# Design review: a minibinder for a Rothia flavodoxin-like domain-containing protein

Target sequence: MSSQVLVLFASQYGFTENYARWIAEDLLSLRPEVEVQLSPIAQATAAQVQAADAVVAGASDYGGFLTGAGELKKLAPQLKSKPRFFFSVSFSGLAGAPAEKLDGIVSKNFGNDLVEGARLYHFRGGLDHTRLSLKHKTTMMGIRAAIAALPNKNEANRQMLESFEKKTVDYSDRSAIAPLVEDVLAALGS

Starting binder sequence: VRKLLRNVFSRFLPGMSDEETEELARVTEEKMTDEQLIAFLSAIPKTPEEEELLREFKAEVRRRQ

This is the structural model for those sequences.
Amino acid sequence: MSSQVLVLFASQYGFTENYARWIAEDLLSLRPEVEVQLSPIAQATAAQVQAADAVVAGASDYGGFLTGAGELKKLAPQLKSKPRFFFSVSFSGLAGAPAEKLDGIVSKNFGNDLVEGARLYHFRGGLDHTRLSLKHKTTMMGIRAAIAALPNKNEANRQMLESFEKKTVDYSDRSAIAPLVEDVLAALGS
Amino acid sequence: VRKLLRNVFSRFLPGMSDEETEELARVTEEKMTDEQLIAFLSAIPKTPEEEELLREFKAEVRRRQ
């Protein structure tokens, strides 16, 4: 009887989906007998969650709001009995944020009940200003103006300003998923 | 308005310390006009509590005019 891993994602600009695909690929590479299903959160069913031996779910972080959180929470009754591995993907998070702050964002979005007993991970994505919605562009221009006024800028601030000049930056790091992949395989046993 | 700015900056730029966040909020309030602050804060994603804070700020601006 093969173990089943369900890998869920909600992605605004594709960075979170890329991480989800990398996780699925690495799980299969390290343990080819495992069954891995990859699905958007919005398309996941209670039956899929119930059948899974472990669930991975990743969401894009936009200003502290995780994409797909509402849909994921609808699956909470099935998820709470499963080994759970949640990740967020943000542009500026790991450029200086302590893990506790990033964990807090996940808890506020997914709810304390769902996050209790889960493992949490935080990955860095990118920004593509050519693909931003009008509302997101307006927000980002305000952020740009605010940061430009700072007399002292940290690395995350400087990278944010740089993204406007380059229009597209990608700080994705495939190697960052290794702890998550190892933890999922450990939860499945040998 | 300062509390609202701190809240949104803390969530959007979580890599800043509390001191850095306060300074960003301070310089933003100093540099932007009331109209610019309202436009920016209206566009940024907000919690229901933060929407109420924005409503309170708009009311305060009207009273000063």
């Amino acid at each position: 009887m093969s173990s089943q891993v369900l890998v869920l994602f909600a992605s605004q600009y594709g960075f979170t989906e890329n991480y989800a695909r990398w996780i699925a690929e690495d799980l299969l590479s390290l343990r080819p007998e495992v069954e891995v299903q990859l699905s958007p959160i919005a398309q996941a069913t209670a039956a899929q969650v119930q059948a899974a031996d472990a669930v991975v779910a990743g969401a894009s972080d936009y200003g502290g709001f995780l994409t797909g959180a509402g849909e994921l929470k609808k699956l909470a009754p099935q998820l709470k009995s499963k080994p759970r591995f949640f990740f967020s993907v943000s542009f500026s998070g790991l450029a200086g944020a302590p893990a506790e702050k990033l964990d807090g964002i996940v808890s506020k979005n997914f709810g304390n009940d769902l996050v209790e007993g889960a493992r949490l991970y935080h990955f860095r994505g990118g920004l593509d200003h050519t693909r931003l919605s009008l509302k997101h562009k307006t927000t980002m221009m305000g952020i740009r103006a605010a940061i430009a006024a700072l007399p002292n800028k940290n690395e995350a601030n400087r990278q944010m300003l740089e993204s406007f000049e380059k229009k597209t930056v990608d700080y994705s790091d495939r190697s960052a998923i290794a702890p998550l992949v190892e933890d999922v395989l450990a939860a499945l046993g040998s | 308005v300062r509390k609202l700015l701190r809240n949104v900056f803390s969530r959007f730029l979580p890599g800043m310390s509390d001191e850095e966040t306060e300074e960003l909020a301070r310089v933003t309030e100093e540099k932007m006009t009331d109209e610019q602050l309202i436009a920016f804060l209206s566009a940024i994603p907000k919690t229901p509590e933060e929407e109420e804070l924005l409503r309170e700020f708009k009311a305060e601006v009207r009273r000063r005019q």

All structures and outcomes here were predicted by a model rather than measured, and real binding may differ.

## 1. Phe40Gln

With Phe40Gln in the binder, the complex was predicted to be far less stable than with the starting design. Phe40, in helix 3, had rested against target Gly142 and Ile143, whereas glutamine only grazed target Thr138 and Gly142. A polar amide probably could not replace the ring's broad nonpolar surface.

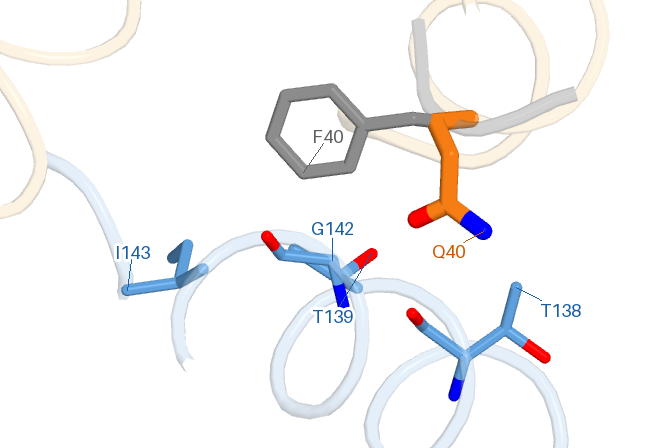
Phe40Gln, with the old side chain in gray, the new one in orange, and target Thr138, Thr139, Gly142 and Ile143 in blue. Throughout, dashed lines are the polar contacts of just the one model drawn; the text goes by what most predictions agree on, which may be fewer bonds.

## 2. Glu20Asp and Met32Ala

The binder bearing Glu20Asp and Met32Ala was predicted to hold the target less well than the current lead, still the starting design. In helix 2, the shorter aspartate lost Glu20's hydrogen bond to target Asn154. In the following loop, alanine gave up Met32's light contact with target Gly142, Ala145 and Ala146. Either shortening could have been responsible.

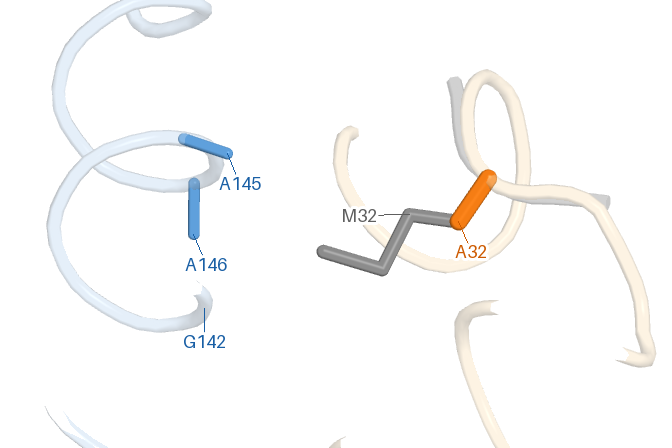
Met32Ala beside target Gly142, Ala145 and Ala146.

## 3. Arg11Lys and Glu23Leu

I judged Arg11Lys with Glu23Leu a heavy loser for predicted binding. In helix 1, lysine lost Arg11's hydrogen bond to the target's Gly63 backbone and its contact with target Phe65. Leu23, in helix 2, met target Leu150 as glutamate had. Contacts also shifted elsewhere, including lost hydrogen bonds to target Lys101 and Asn154. Arginine's flat, hydrogen-bonding tip may have mattered, but this variant did not isolate it.

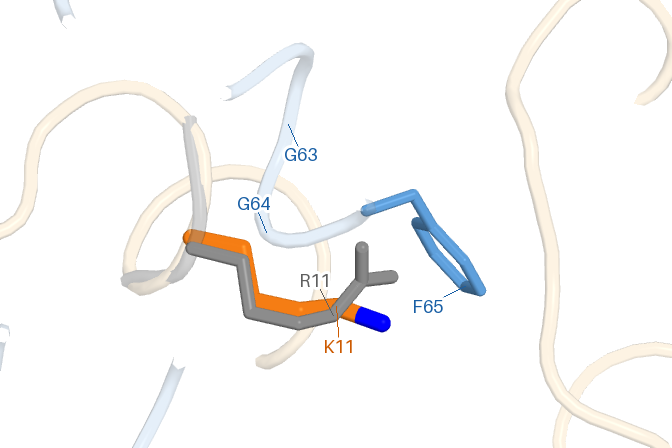
Arg11Lys with target Gly63, Gly64 and Phe65.

## 4. Lys46Leu

According to the structural model, Lys46Leu decreased binding to the target. This binder loop position only brushed target Phe65 with either side chain, so the contacts did not explain the decline.

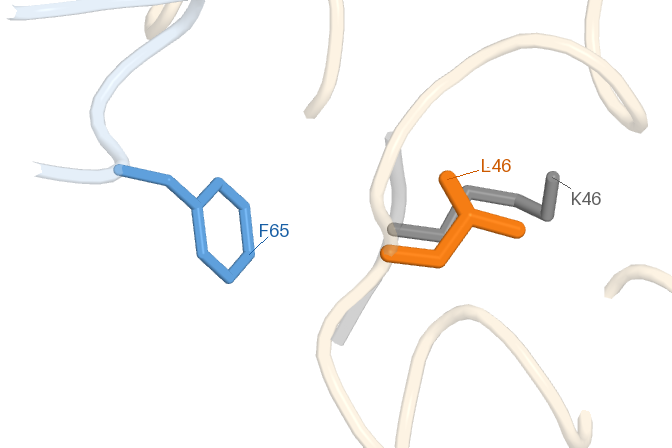
Lys46Leu near target Phe65.

## 5. Glu20Ala

Once the binder acquired Glu20Ala, the complex was expected to be less stable. Alanine could not make Glu20's hydrogen bond to target Asn154 and scarcely reached target Leu150. New contacts from binder Gly15 and Phe40 apparently did not make up for having so small a side chain here.

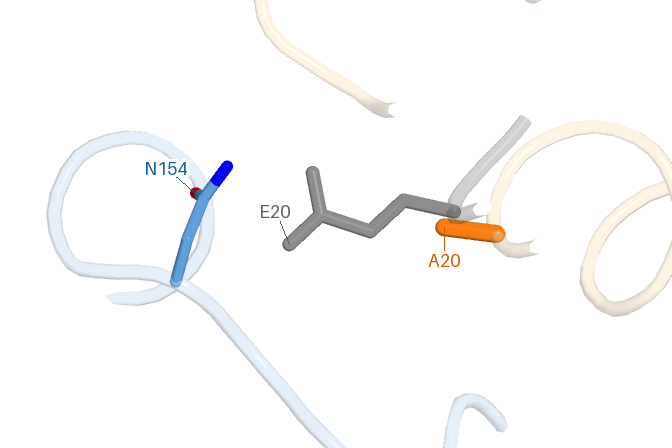
Glu20Ala and target Asn154.

## 6. Arg11Tyr and Gly15Glu

The binder carrying Arg11Tyr and Gly15Glu bound worse than the current lead in the prediction. Tyrosine reached target Ile105 and Lys108 but gave up the hydrogen bond to target Gly63 and the contact with Phe65. Glu15, in the loop after helix 1, hydrogen-bonded to target Ser92 and lay against Gly96 and Ala156, while binder Glu20 lost its bond to target Asn154. The added contacts seemed worth less than those lost.

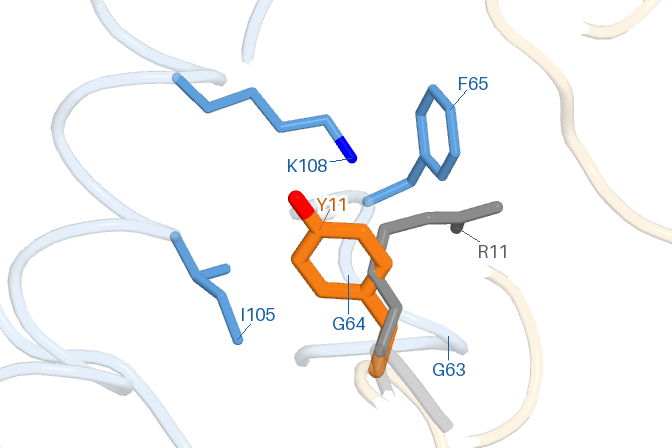
Arg11Tyr among target Gly63, Gly64, Phe65, Ile105 and Lys108.

## 7. Ser17Thr and Ala39Lys

I rated Ser17Thr with Ala39Lys a winner for predicted binding. Loop position 17 had no lasting target contact before or after. In helix 3, lysine reached target Thr138, which alanine had not. Its long hydrocarbon stem plausibly added packing, although neither replacement was tested alone. Both were carried forward.

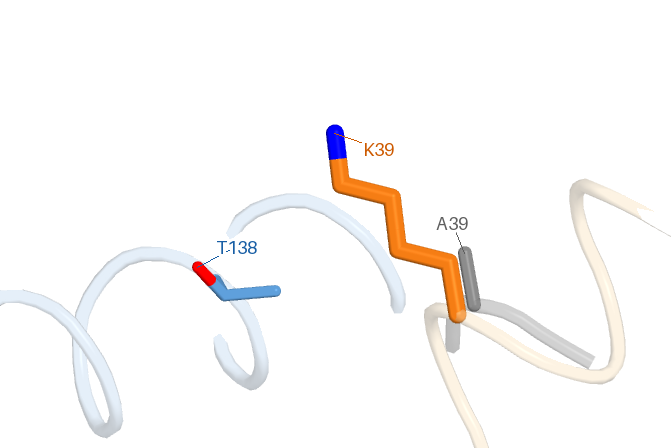
Ala39Lys beside target Thr138.

## 8. Ile44Ala

In the structural model, Ile44Ala increased binding to the target. Isoleucine had leaned on target Thr139 from the loop after helix 3, while alanine made a backbone hydrogen bond to that residue. Removing the branched side chain may have let the main chain settle into a better position. Binder Arg11 also gained packing against target Gly63, and this variant became the current lead.

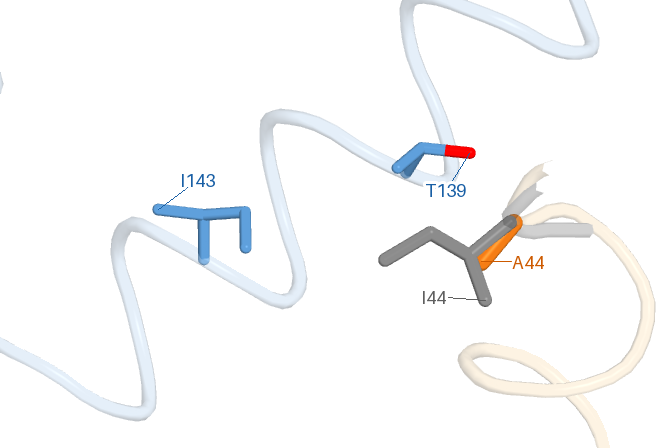
Ile44Ala with target Thr139 and Ile143.

## 9. Lys58Ile

With Lys58Ile added, the complex was predicted to be about as stable as before. Neither side chain at this helix 4 position kept contact with the target, which probably explained the indifference. The replacement was not retained.

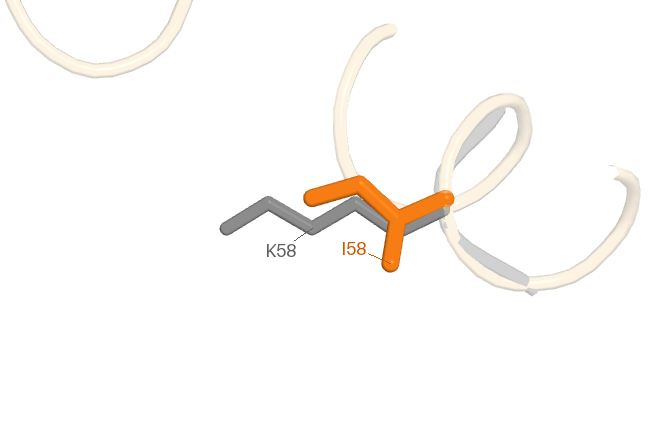
Lys58Ile, with no target residue near enough to be drawn.

## 10. Glu20Val and Leu24Met

The binder bearing Glu20Val and Leu24Met was expected to stick about as well as the current lead. Valine traded the hydrogen bond to target Asn154 for nonpolar contact with Leu150. Methionine, also in helix 2, kept leucine's contacts with target Ala146 and Leu150 and added Ile147. Losses elsewhere, including binder Phe12's backbone bond to target Ser92, may have cancelled the gains. Neither replacement was kept.

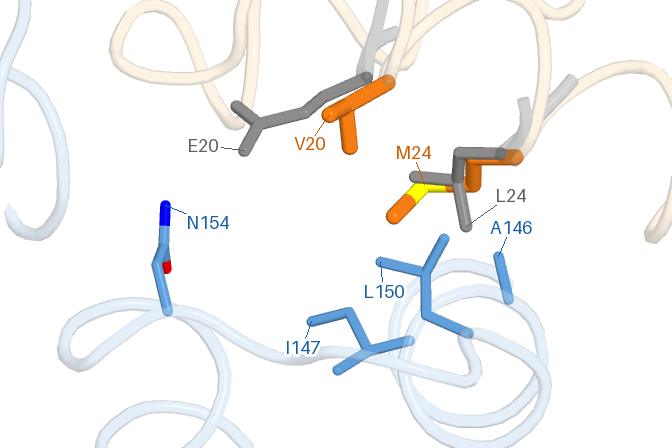
Leu24Met and Glu20Val with target Ala146, Ile147, Leu150 and Asn154.

## 11. Leu13Phe and Met16Gln

I counted Leu13Phe with Met16Gln as a win for predicted binding. Both sat in the loop after helix 1. Phenylalanine kept leucine's contacts with target Ile147 and Met160 and extended to Ile143 and Ala156. Glutamine hydrogen-bonded to target Asn154 and Asn157, which methionine had only skimmed, while binder Glu20 let go of Asn154. Fuller hydrophobic packing and a better polar match could each have helped, and both replacements entered the current lead.

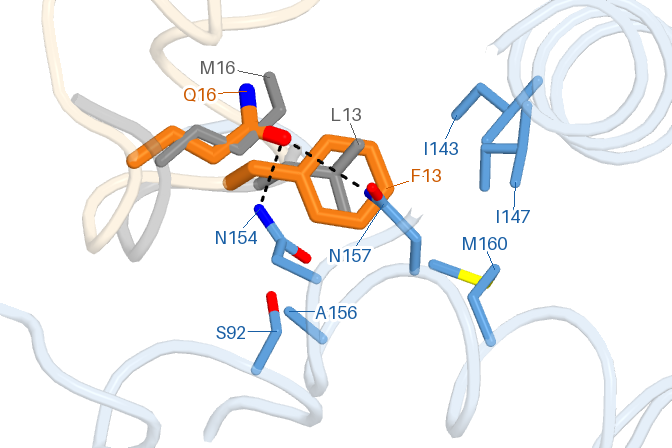
Leu13Phe and Met16Gln among target Ile143, Ile147, Asn154, Ala156, Asn157 and Met160.

## 12. Phe9Tyr and Phe13Ala

The model indicated that Phe9Tyr with Phe13Ala greatly decreased binding. Alanine abandoned Phe13's packing against target Ile143, Ile147, Ala156 and Met160. In helix 1, tyrosine loosened Phe9's contact with target Ala146. Vacating the hydrophobic patch was a likely cost, though the added hydroxyl could also have contributed.

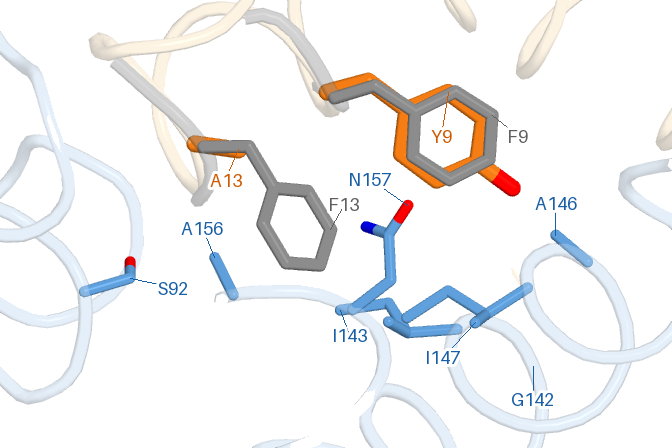
Phe13Ala and Phe9Tyr near target Ile143, Ala146, Ile147 and Ala156.

## 13. Leu24His and Phe40Tyr

Given Leu24His and Phe40Tyr, the binder was predicted to form a less stable complex. Histidine preserved the contacts with target Ala146 and Leu150. Tyrosine stayed on target Gly142 but exchanged Thr139 and Ile143 for Thr138 and Met141. Both replacements brought polar groups to a largely nonpolar surface, which may have made burial less favorable.

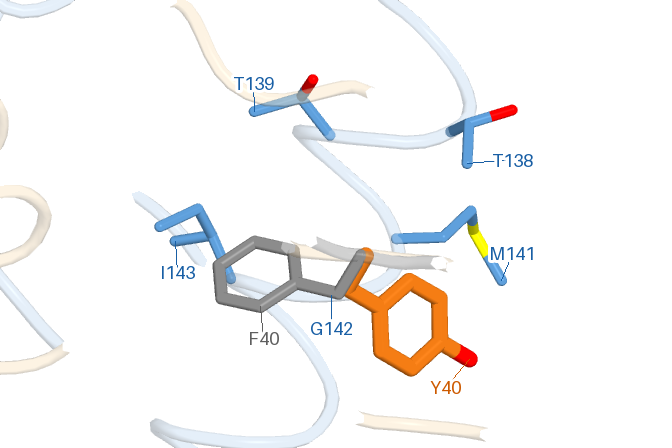
Phe40Tyr with target Thr138, Thr139, Met141, Gly142 and Ile143.

## 14. Val27Thr

The binder with Val27Thr was modelled as holding the target about as well as the current lead. Valine, in helix 2, had lain against target Ala149 and Leu150, while the similarly shaped threonine only grazed Leu150. Binder Lys31 also lost contact with target Ala149. These contacts apparently contributed little, and Val27 stayed.

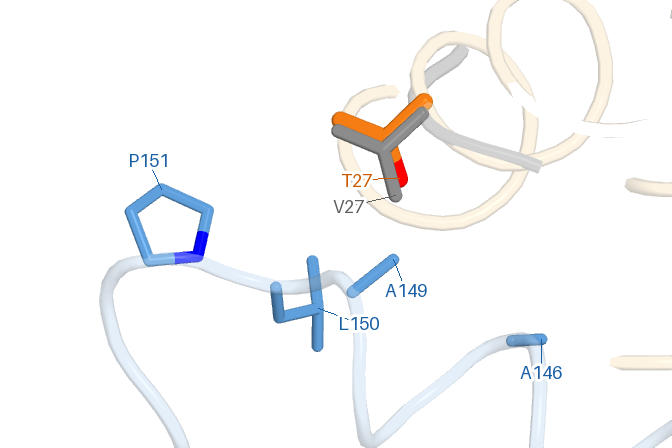
Val27Thr near target Ala146, Ala149, Leu150 and Pro151.

## 15. Phe9Tyr and Phe12Met

I considered Phe9Tyr with Phe12Met a large loss for predicted binding. In helix 1, methionine kept Phe12's contacts with target Tyr62, Gly63, Ser92 and Ile143 but lost Thr139 and Met140. Tyr9 again sat loosely, and binder Phe13 lost its hold on target Ile147 and Ala156. A flexible chain may have filled the site less well than a ring, but Tyr9, also present in variant 12, remained a suspect.

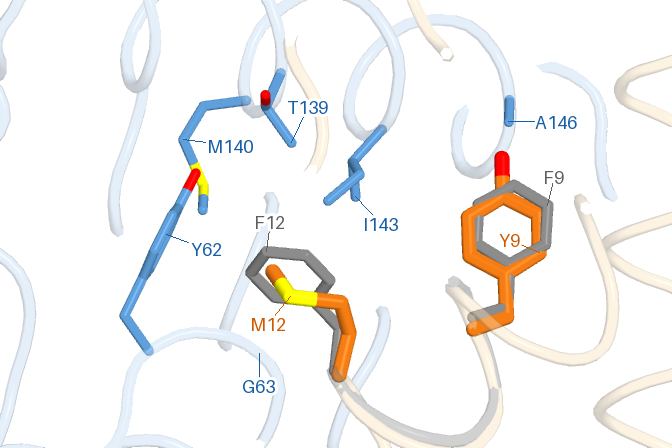
Phe12Met and Phe9Tyr with target Tyr62, Gly63, Thr139, Met140, Ile143 and Ala146.

## 16. Phe13Leu and Phe40Gly

According to the model, Phe13Leu with Phe40Gly sharply reduced binding. Leucine made only glancing contact with the patch Phe13 had covered, and glycine removed the ring lying across target Thr139, Gly142 and Ile143. Earlier leads had tolerated Leu13 and variant 1 had fared badly without Phe40, so Gly40, which might also loosen helix 3, seemed the likelier main cause.

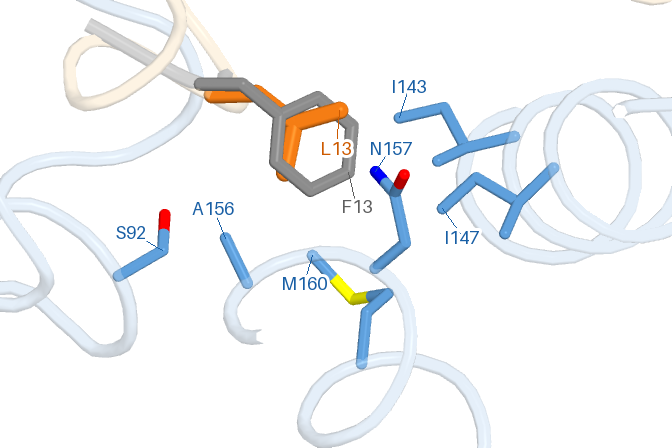
Phe13Leu among target Ile143, Ile147, Ala156 and Met160.

## 17. Glu23Gln

After Glu23Gln, the complex was expected to remain about as stable as before. Glutamine settled against target Leu150 and Pro151, which glutamate had only brushed in the current lead. Closer contact and removal of the charge brought no clear benefit, so Glu23 was retained.

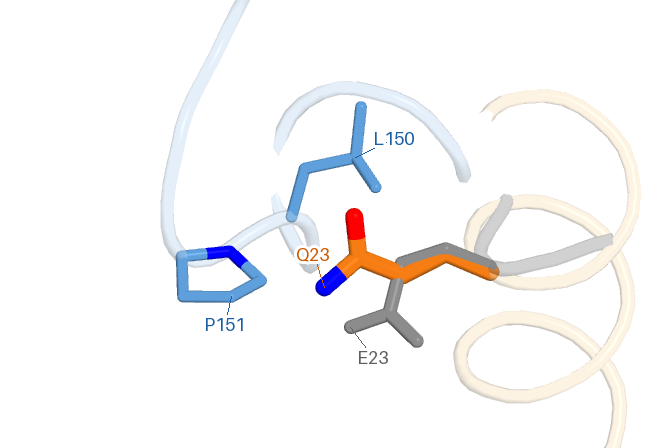
Glu23Gln beside target Leu150 and Pro151.

## 18. Glu23Trp and Val27Phe

The binder bearing Glu23Trp and Val27Phe was predicted to stick less well than the current lead. Tryptophan hardly engaged target Leu150, and phenylalanine kept target Ala149 but lost Leu150. Binder Lys31 also parted from target Ala149. This face of helix 2 seemed to offer no pocket for large rings, and neither replacement was kept.

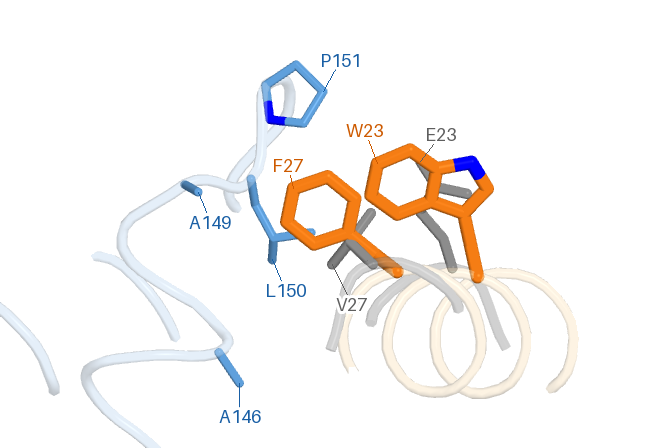
Val27Phe and Glu23Trp near target Ala146, Ala149, Leu150 and Pro151.

## The final design and what the target favors

The best design came from variant 11 and combined Leu13Phe, Met16Gln, Ser17Thr, Ala39Lys and Ile44Ala. It was predicted to bind far better than the starting design, with a confidently modelled interface.

Final binder sequence: VRKLLRNVFSRFFPGQTDEETEELARVTEEKMTDEQLIKFLSAAPKTPEEEELLREFKAEVRRRQ

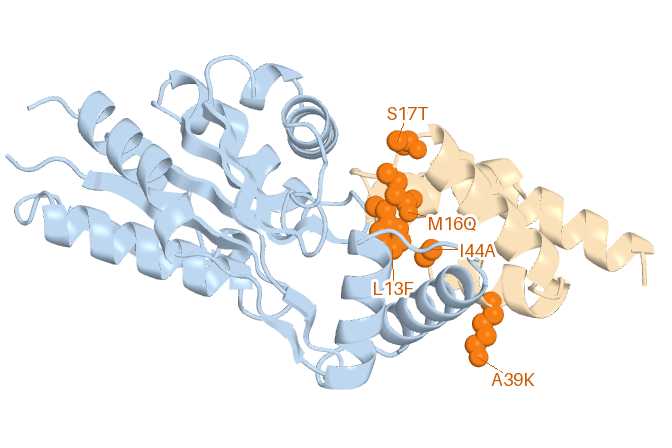
The whole final complex, with the target in pale blue, the binder in pale orange and the side chains that differ from the start as orange spheres.

The predictions favored an aromatic core around target Ile143. Binder Phe12 bridged target Tyr62 and Met140, Phe13 covered target Ile147, Ala156 and Met160, and Phe40 lay over target Gly142, with binder Phe9 nearby on target Ala146. Only Phe40 was tested alone, so support for the other rings rested on paired replacements.

Around that core, the model preferred well-matched partners: binder Arg11 for the target's Gly63 backbone, Gln16 for target Asn154 and Asn157, a long Lys39 against target Thr138, and a small Ala44 with its backbone bonded to target Thr139. Binder positions 23 and 27 accepted replacements of similar size, and position 58 tolerated isoleucine.

The predictions argued against shrinking the binder's core rings or making them more polar, replacing Arg11, and putting bulky rings at both 23 and 27. Glu20Ala and Lys46Leu were also disfavored in the starting design. Extra contacts alone did not ensure better predicted binding, especially when established packing or hydrogen bonds were lost in exchange.